Mutating a nanobody against a GIY-YIG domain protein

A helical glutamate, with hydrophobic side chains close by, is the most distinctive residue of the site studied here. It belongs to a Bacteroidota protein containing a GIY-YIG catalytic domain, and the binder is a nanobody. All structures and outcomes below are computed, so each verdict reflects a predicted interface and not a measured affinity.

Target sequence: MHFVYIIYSQKVDQFYIGETEDIENRLLKHNTGFFKNSFTAKTNDWKLFFSISCYNRTQAQKIEKHIKKMKSRKYIQNLKKHPNISKKLLLKY

Starting nanobody: DVQLQASGGGSVQAGGSLRLSCVASQNIDDFDFIGWYRQVPGSQRERVALIFLGRAEYAGSVEGRFTISRDNAKNSIYLQMNNLKPEDSAVYYCRATKGLPYWGQGTQVTVSS

Folding the sequences together gives this model.
């Protein structure tokens, strides 16, 4: 099983989107500076905002890419508010 | 800083049931992850069950037999273990993540043939 995850930092008021097989371990890596050259290394207060459970890595990568292309905080907030959006993504990809 | 206190372990015959409890020192409403892990001597801890974003996920070896739940009013996390097998014998740990991980003390579960 793969996940598309969205994390949020209050300190920098930013969202970050990724994919992983292990969402719990990935959050810890963001918060401990494991990804030193990444966008998320700016801070250590990342919290889990939303996730989509995907069938495989290919589906997760396609959905991740779609969400990143939208470049929209409103779209990200709507993903959490409206379960049908992620359901449609899972059917499309 | 989060403190977790696990309890409910014990000895049981194969096919039996046990319920583990874990009490948190603070409100668990906004935790990122809440879960149970287990460890046999000489092995790494393995994740047994996890709650995040309002859903539960289980290791394949326990799916259908174990149920994780939470009671936010009591700051408590539970693991109902049914149809126990000798392979389920381990020290069980609750774990919660609020930015960083916090571990409870272990509670021993022993399942006899």
């Amino acid at each position: 099983m793969h996940f598309v995850y969205i994390i949020y930092s209050q300190k920098v008021d930013q969202f970050y989107i990724g994919e992983t097989e292990d969402i719990e371990n990935r959050l810890l890596k963001h918060n401990t500076g494991f990804f030193k050259n990444s966008f998320t290394a700016k801070t250590n207060d990342w919290k889990l905002f939303f996730s989509i459970s995907c069938y495989n890595r290919t589906q997760a990568q396609k959905i991740e890419k779609h969400i990143k292309k939208m470049k929209s905080r409103k779209y990200i907030q709507n993903l959490k508010k409206h379960p049908n959006i992620s359901k449609k993504l899972l059917l499309k990809y | 800083d989060v403190q977790l206190q696990a309890s409910g372990g014990g000895s049981v015959q194969a096919g039996g049931s046990l319920r583990l409890s874990c009490v948190a020192s603070q409100n668990i409403d906004d935790f990122d992850f809440i879960g149970w892990y287990r460890q046999v001597p000489g092995s790494q801890r393995e994740r047994v069950a996890l709650i995040f974003l309002g859903r539960a996920e289980y290791a394949g070896s326990v799916e259908g037999r174990f149920t994780i739940s939470r009671d936010n009013a009591k700051n408590s996390i539970y693991l109902q273990m049914n149809n126990l097998k000798p392979e389920d014998s381990a020290v069980y740990y609750c774990r919660a993540t609020k930015g960083l991980p916090y571990w409870g003390q272990g509670t021993q579960v022993t399942v006899s043939s």

Residues are numbered sequentially along each chain, without an antibody numbering scheme. In the starting model the glutamate, target Glu24, forms salt bridges with binder Arg47 in the framework and Arg95 in CDR3, and hydrogen bonds with binder Tyr37 and Thr97. The target's helices also present Ile23, Leu27, Leu28 and Asn31, while its strands contribute Phe3, Lys47, Leu48 and Ser51. Every mutation is in the binder, and each design is built on, and compared with, the best design so far.

The first design carries F33I in CDR1, where Phe33 lies against target Ile23, Glu24, Leu27 and Leu48. It is predicted to bind far more weakly, and the model no longer places the binder with confidence. Isoleucine is still hydrophobic, but its smaller, branched side chain probably cannot cover the same surface as a flat ring.

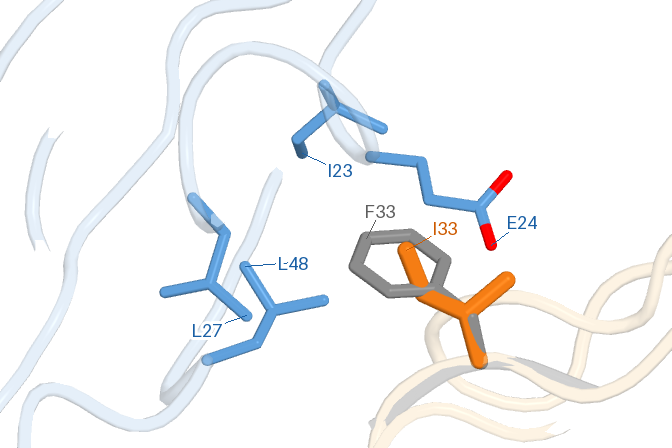
F33I overlaid on the earlier pose by target Ile23, Glu24, Leu27 and Leu48, with the old side chain gray, the new one orange and target residues blue. The close-ups each come from a single predicted structure, whose polar contacts are dashed; only those that persist from model to model count as bonds in the text.

F52E replaces a CDR2 ring that rests on target Phe3, Ile23 and Leu48. The mutation is predicted to be very harmful, leaving no reliable binding arrangement. A carboxylate would likely have to shed water among these nonpolar residues without gaining a charged partner.

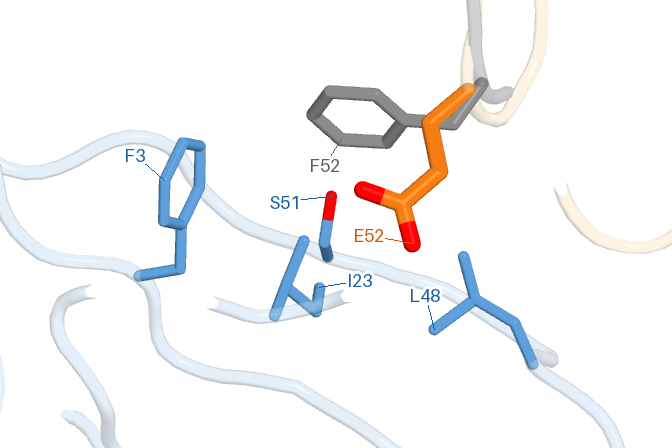
F52E overlaid on the earlier pose near target Phe3, Ile23, Leu48 and Ser51.

D30E/D32E/F33I lengthens two CDR1 aspartates and exchanges Phe33. The backbone of Asp30 hydrogen bonds to target Lys47. Asp32 forms a salt bridge with that lysine, touches target Leu27 and Leu48, and hydrogen bonds to the Leu48 backbone. Predicted binding is much weaker, and the placement is uncertain. F33I alone does as much, so little is learned about the glutamates.

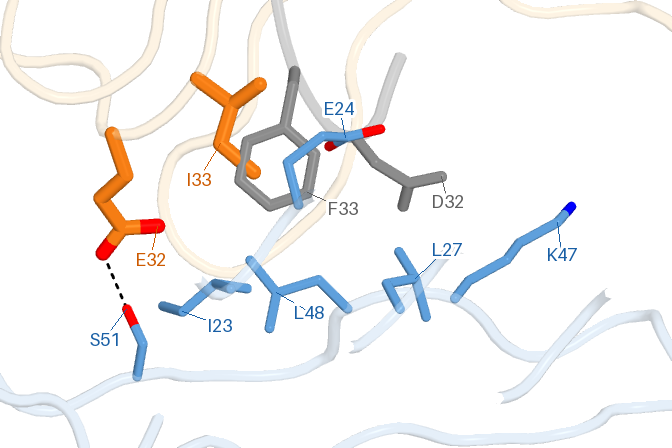
F33I and D32E near target Ile23, Leu27, Lys47 and Leu48.

F33D puts an acid in place of the ring that spans target Ile23, Glu24, Leu27 and Leu48. This design is predicted to bind far more weakly, with no well-defined complex. Aspartate presumably loses the ring's coverage, as isoleucine does, and may also repel target Glu24.

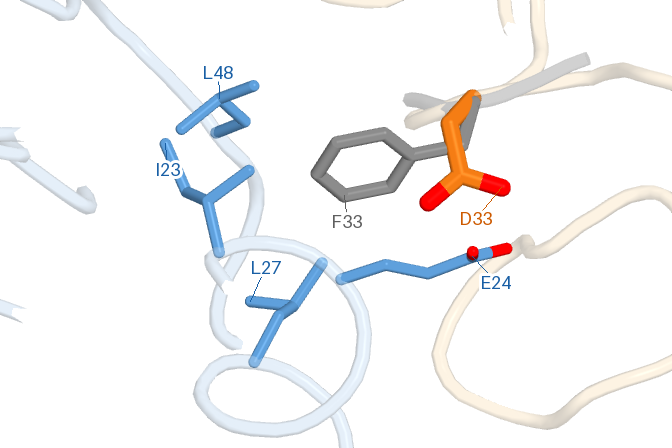
F33D overlaid on the earlier pose beside target Ile23, Glu24, Leu27 and Leu48.

L53I/T97I/G99A alters CDR2 and CDR3. Leu53 touches target Leu48, Phe50 and Ser51, Thr97 hydrogen bonds to target Glu24, and the Gly99 backbone bonds to target Asn31. The combination is predicted to be harmless but no improvement, so the starting design stays. Ile53 loses the Ser51 contact, Ile97 trades its hydrogen bond for packing against Glu24 and Leu28, and Ala99 keeps the backbone bond. Gains and losses may cancel.

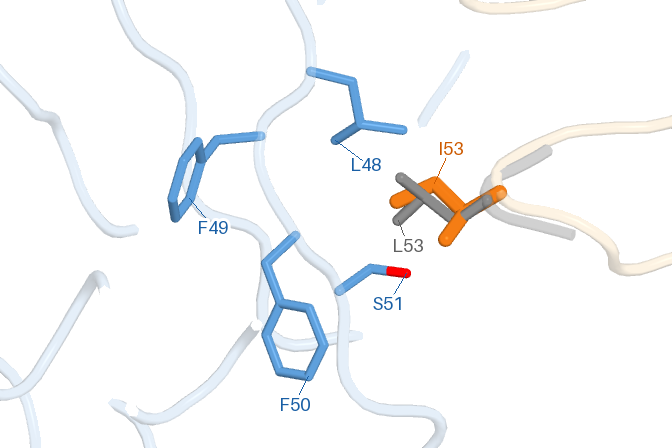
L53I beside target Leu48, Phe49, Phe50 and Ser51.

F52W/E57I/T97I enlarges the ring next to target Phe3, Ile23 and Leu48, replaces a CDR2 glutamate touching target Phe3, and removes the threonine bonded to target Glu24. It is predicted to bind more tightly and becomes the best design so far. Trp52 keeps the ring's partners and adds a hydrogen bond to target Ser51, Ile97 meets Glu24 and Leu28, and Ile57 only grazes Phe3. Binder Asp30 loses its bond to Lys47, and binder Leu53 its contact with Ser51. An indole, offering both a broad face and a hydrogen-bond donor, plausibly suits this spot, although no mutation can be credited individually.

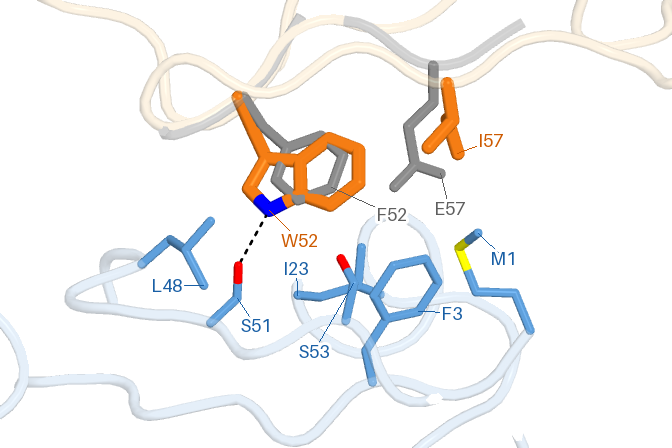
F52W and E57I near target Phe3, Ile23, Leu48 and Ser51.

On this new background comes R55Q/K98D/G99A. Arg55 in CDR2 hydrogen bonds to target Ser53 and the Ser51 backbone, Lys98 in CDR3 has no lasting partner, and Gly99 bonds to target Asn31. Predicted binding is essentially unchanged, and the mutations are not kept. Gln55 bonds to both serines, Ala99 retains its bond, and Asp98 forms a salt bridge with target Lys47, which also gains contacts from binder Asp30 and Asp32. These additions do not explain the lack of progress.

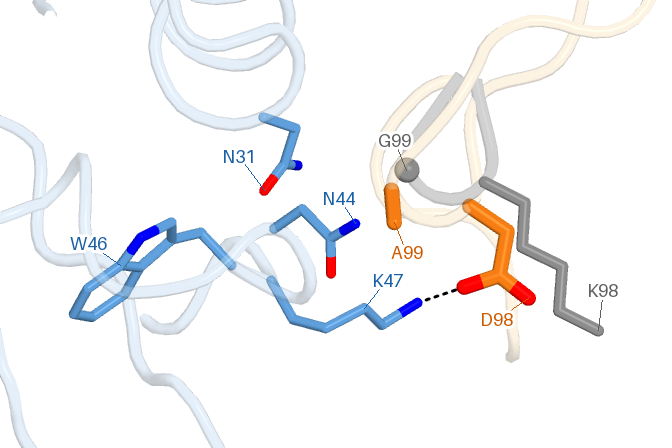
G99A and K98D near target Asn31, Asn44, Trp46 and Lys47.

F33I/R55K/G99H changes the ring on the target's hydrophobic patch, the arginine at target Ser51 and Ser53, and the glycine at target Asn31. The set is predicted to be strongly harmful, and no dependable complex emerges. Losing Phe33 is probably enough, which obscures the effects of lysine and histidine.

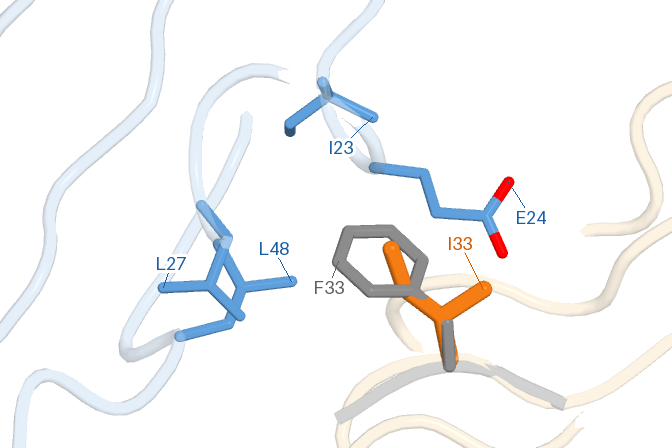
F33I overlaid on the earlier pose against target Ile23, Glu24, Leu27 and Leu48.

D32I/R55Y/P101F introduces bulkier, less polar side chains. Asp32 pairs with target Lys47 and the Leu48 backbone, Arg55 reaches the target serines, and Pro101 in CDR3 rests on target Leu28. The design is predicted to bind much more weakly and cannot be positioned reliably. Isoleucine can supply neither the salt bridge nor the side-chain hydrogen bond of Asp32, though the new rings could also be responsible.

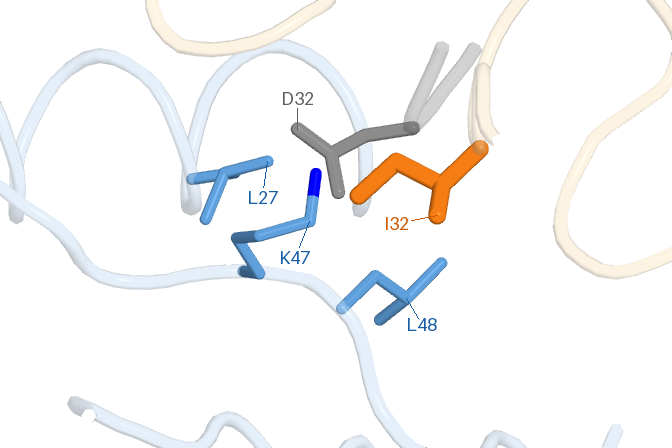
D32I overlaid on the earlier pose near target Leu27, Lys47 and Leu48.

D32N/W52K/L53F neutralizes the partner of target Lys47, replaces the indole at target Phe3, Ile23, Leu48 and Ser51, and enlarges the leucine touching target Leu48 and Phe50. Predicted binding falls sharply, and the binder's position becomes unclear. A charge at position 52 recalls F52E, but the lost negative charge at position 32 may contribute.

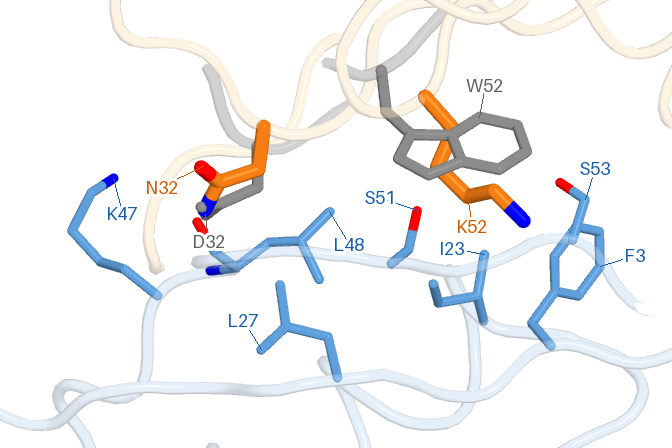
W52K and D32N overlaid on the earlier pose near target Phe3, Ile23, Lys47 and Leu48.

D32N/F33E/R55N alters the aspartate facing target Lys47, the ring against target Ile23, Glu24, Leu27 and Leu48, and the arginine at the target serines. These mutations are predicted to be very harmful, yielding no trustworthy arrangement. By analogy with F33D, the acid at position 33 is a likely cause, while neither asparagine can be judged.

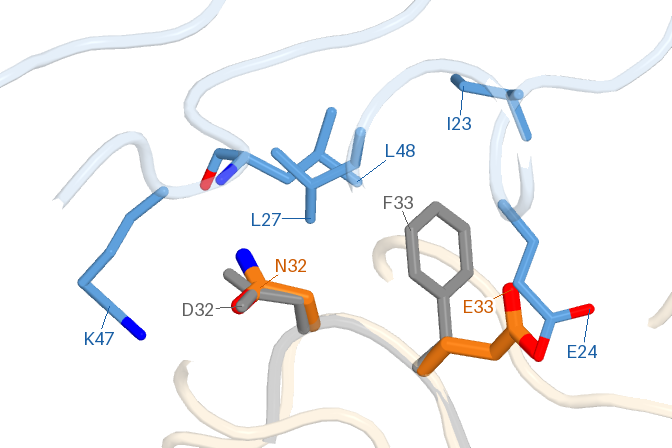
F33E and D32N overlaid on the earlier pose near target Glu24, Leu27, Lys47 and Leu48.

G99A by itself adds a methyl group to the residue whose backbone bonds to target Asn31. It is predicted to bind far more weakly. The bond survives, and binder Asp30 and Asp32 even gain contacts with target Lys47, so the contacts offer no explanation. The loop may prefer glycine's backbone freedom, in which case companion mutations could have offset the cost in the earlier designs containing G99A.

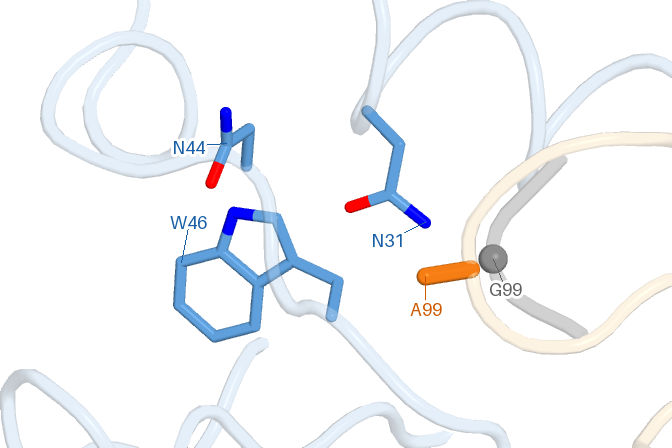
G99A near target Asn31, Asn44 and Trp46.

L53I/R55Q/K98D changes the leucine on target Leu48 and Phe50, the arginine at target Ser51 and Ser53, and the unpartnered lysine. Tighter binding is predicted, and all three mutations pass into the best design so far. Ile53 has no persistent contact and Gln55 bonds only to Ser53, but Asp98 forms a salt bridge with target Lys47, which again gains contacts from binder Asp30 and Asp32. Reversing a positive charge near a lysine is a plausible benefit. The similar R55Q/K98D/G99A may have been held back by its alanine, although it also lacks L53I.

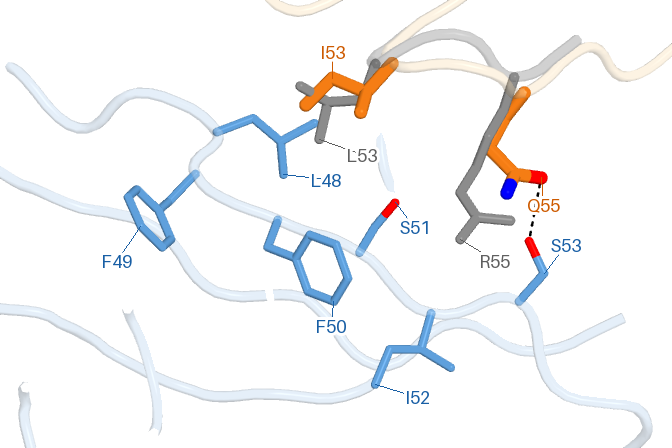
R55Q and L53I near target Leu48, Phe50, Ser51 and Ser53.

W52Y/G99I/L100V replaces the indole on target Phe3, Ile23 and Leu48, the glycine at target Asn31, and a CDR3 leucine that brushes target Leu28, Asn31 and Thr32. The design is predicted to bind far more weakly, without a credible placement. Given the effect of G99A, isoleucine at position 99 is a reasonable suspect, and tyrosine at position 52 remains an open question.

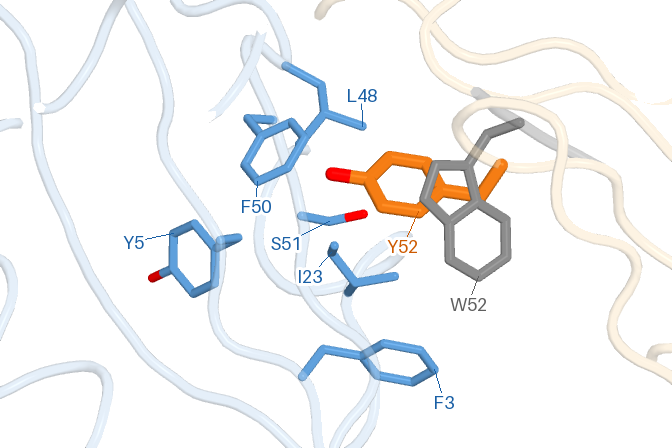
W52Y overlaid on the earlier pose near target Phe3, Ile23, Leu48 and Ser51.

I97M/D98V/L100V varies three CDR3 neighbours. Ile97 contacts target Glu24 and Leu28, Asp98 pairs with target Lys47, and Leu100 lightly touches target Leu28, Asn31 and Thr32. Together the mutations are predicted to be harmful. Met97 lies against Leu27 and Leu28, Val98 and Val100 merely skim Lys47 and Leu28 respectively, and binder Pro101 loses Leu28. The missing salt bridge and the altered packing could each account for the decline.

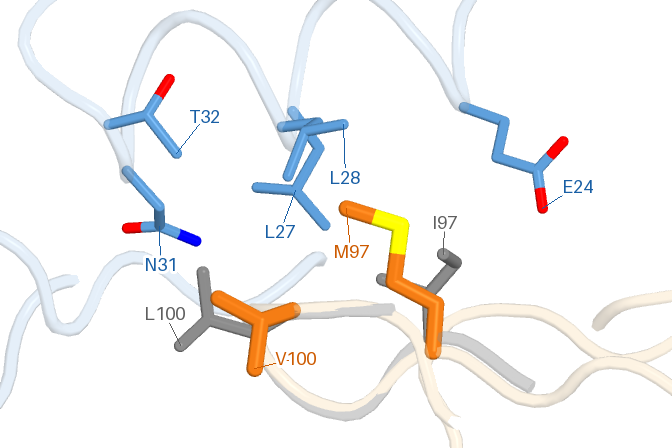
I97M and L100V near target Glu24, Leu27, Leu28, Asn31 and Thr32.

R95T/G99V/P101G also lies within CDR3. Arg95 now only brushes target Glu24 and Leu28, Gly99 bonds to target Asn31, and Pro101 rests on Leu28. Much weaker binding is predicted, and the complex is poorly defined. Restricting the backbone at position 99 while freeing it at 101 may reshape the loop, and a positive charge near Glu24 is lost too.

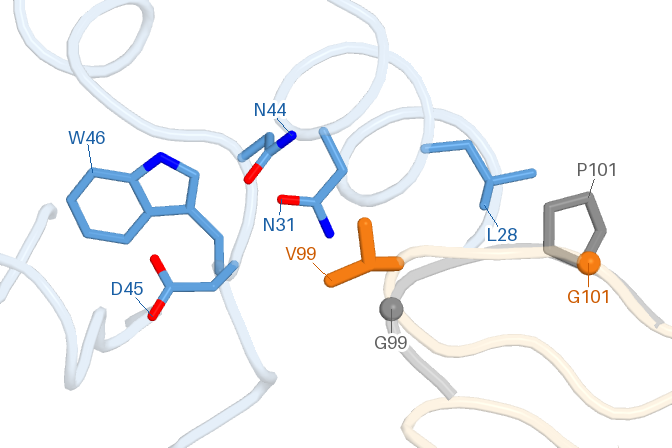
G99V and P101G overlaid on the earlier pose near target Leu28, Asn31 and Trp46.

In D30H/L50M/P101S, the outgoing Asp30 bonds through its backbone to target Lys47, Leu50 in CDR2 touches target Glu24, and Pro101 touches target Leu28. The combination is predicted to be highly harmful, with no convincing placement. Removing an acid near the lysine, or a rigid proline against the leucine, could be costly, but the effects cannot be separated.

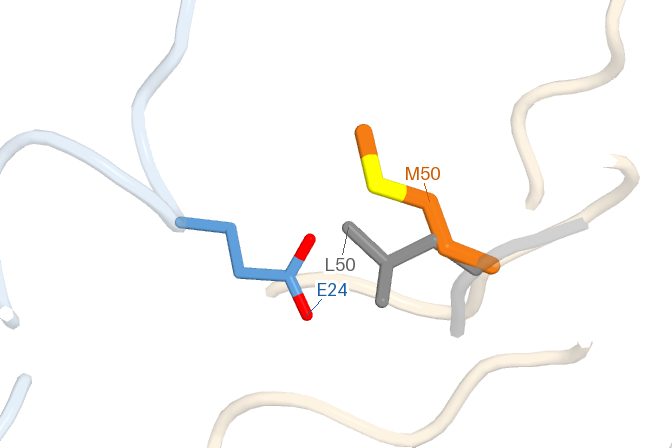
L50M overlaid on the earlier pose beside target Glu24.

G99A returns alone, now with Asp98 next to the glycine that bonds to target Asn31. Once more the design is predicted to bind far more weakly. The backbone bond persists, so a conformational preference for glycine remains a possible reason that the contacts cannot confirm.

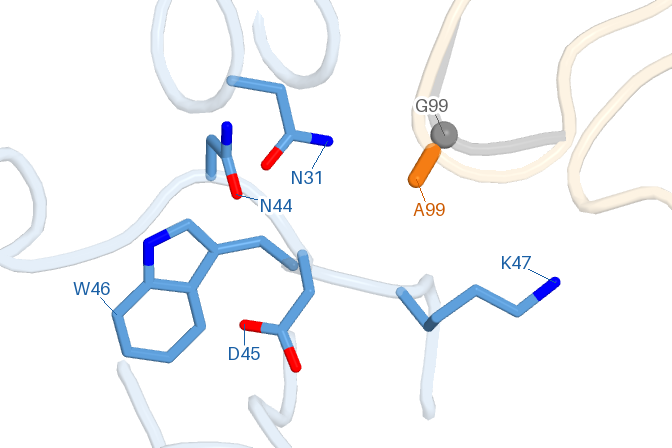
G99A near target Asn31, Asn44, Trp46 and Lys47.

I34M changes a CDR1 residue that follows Phe33 and makes no sustained contact with the target. It is predicted to be helpful and is retained. Met34 has no steady contact either, so any benefit is presumably indirect, perhaps through internal packing that positions the loop.

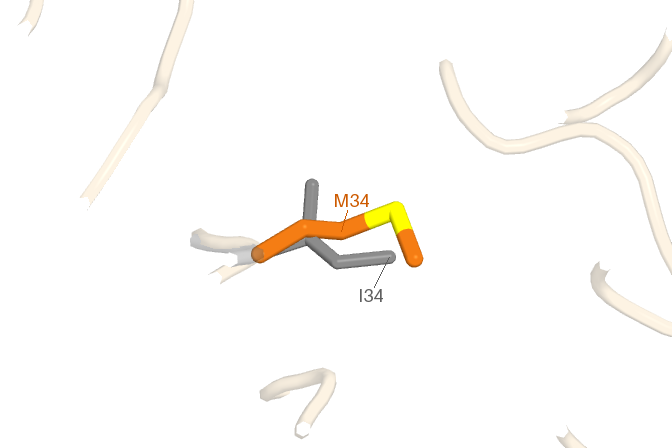
I34M, with no target residue close enough to be drawn.

The best design overall is therefore I34M/F52W/L53I/R55Q/E57I/T97I/K98D. It is predicted to bind far more tightly than the starting nanobody, and its interface is modelled with confidence.

Final nanobody: DVQLQASGGGSVQAGGSLRLSCVASQNIDDFDFMGWYRQVPGSQRERVALIWIGQAIYAGSVEGRFTISRDNAKNSIYLQMNNLKPEDSAVYYCRAIDGLPYWGQGTQVTVSS

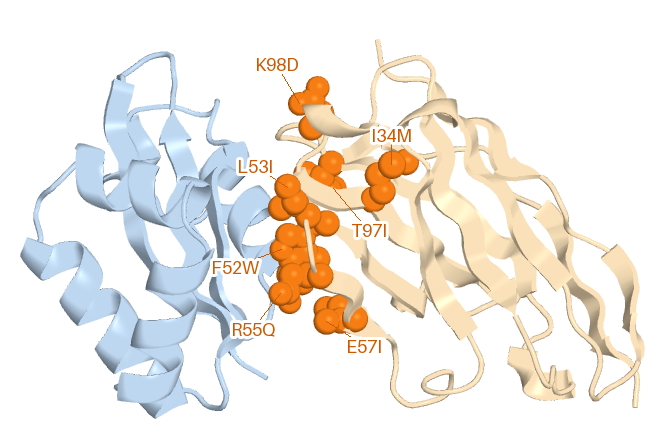
The final complex, with the target pale blue, the binder pale orange and side chains that differ from the start as orange spheres.

For this target, the predictions favor aromatic cover of the hydrophobic surface: binder Phe33 over target Ile23, Leu27 and Leu48, and binder Trp52 over target Phe3 and Ile23, with a hydrogen bond to Ser51. They favor acids at binder positions 32 and 98, facing target Lys47, although neither is tested alone. Around target Glu24, the best model keeps the salt bridges of binder Arg47 and Arg95 and the hydrogen bond of binder Tyr37, while binder Ile97 and Pro101 provide nonpolar contact with target Leu28. Glycine is preferred at binder position 99, beside target Asn31, and methionine at position 34, away from the contacts. The changes to avoid, as predicted, are a charge at position 33 or 52, a smaller aliphatic residue in place of Phe33, and a side chain at position 99, even one that preserves the hydrogen bond.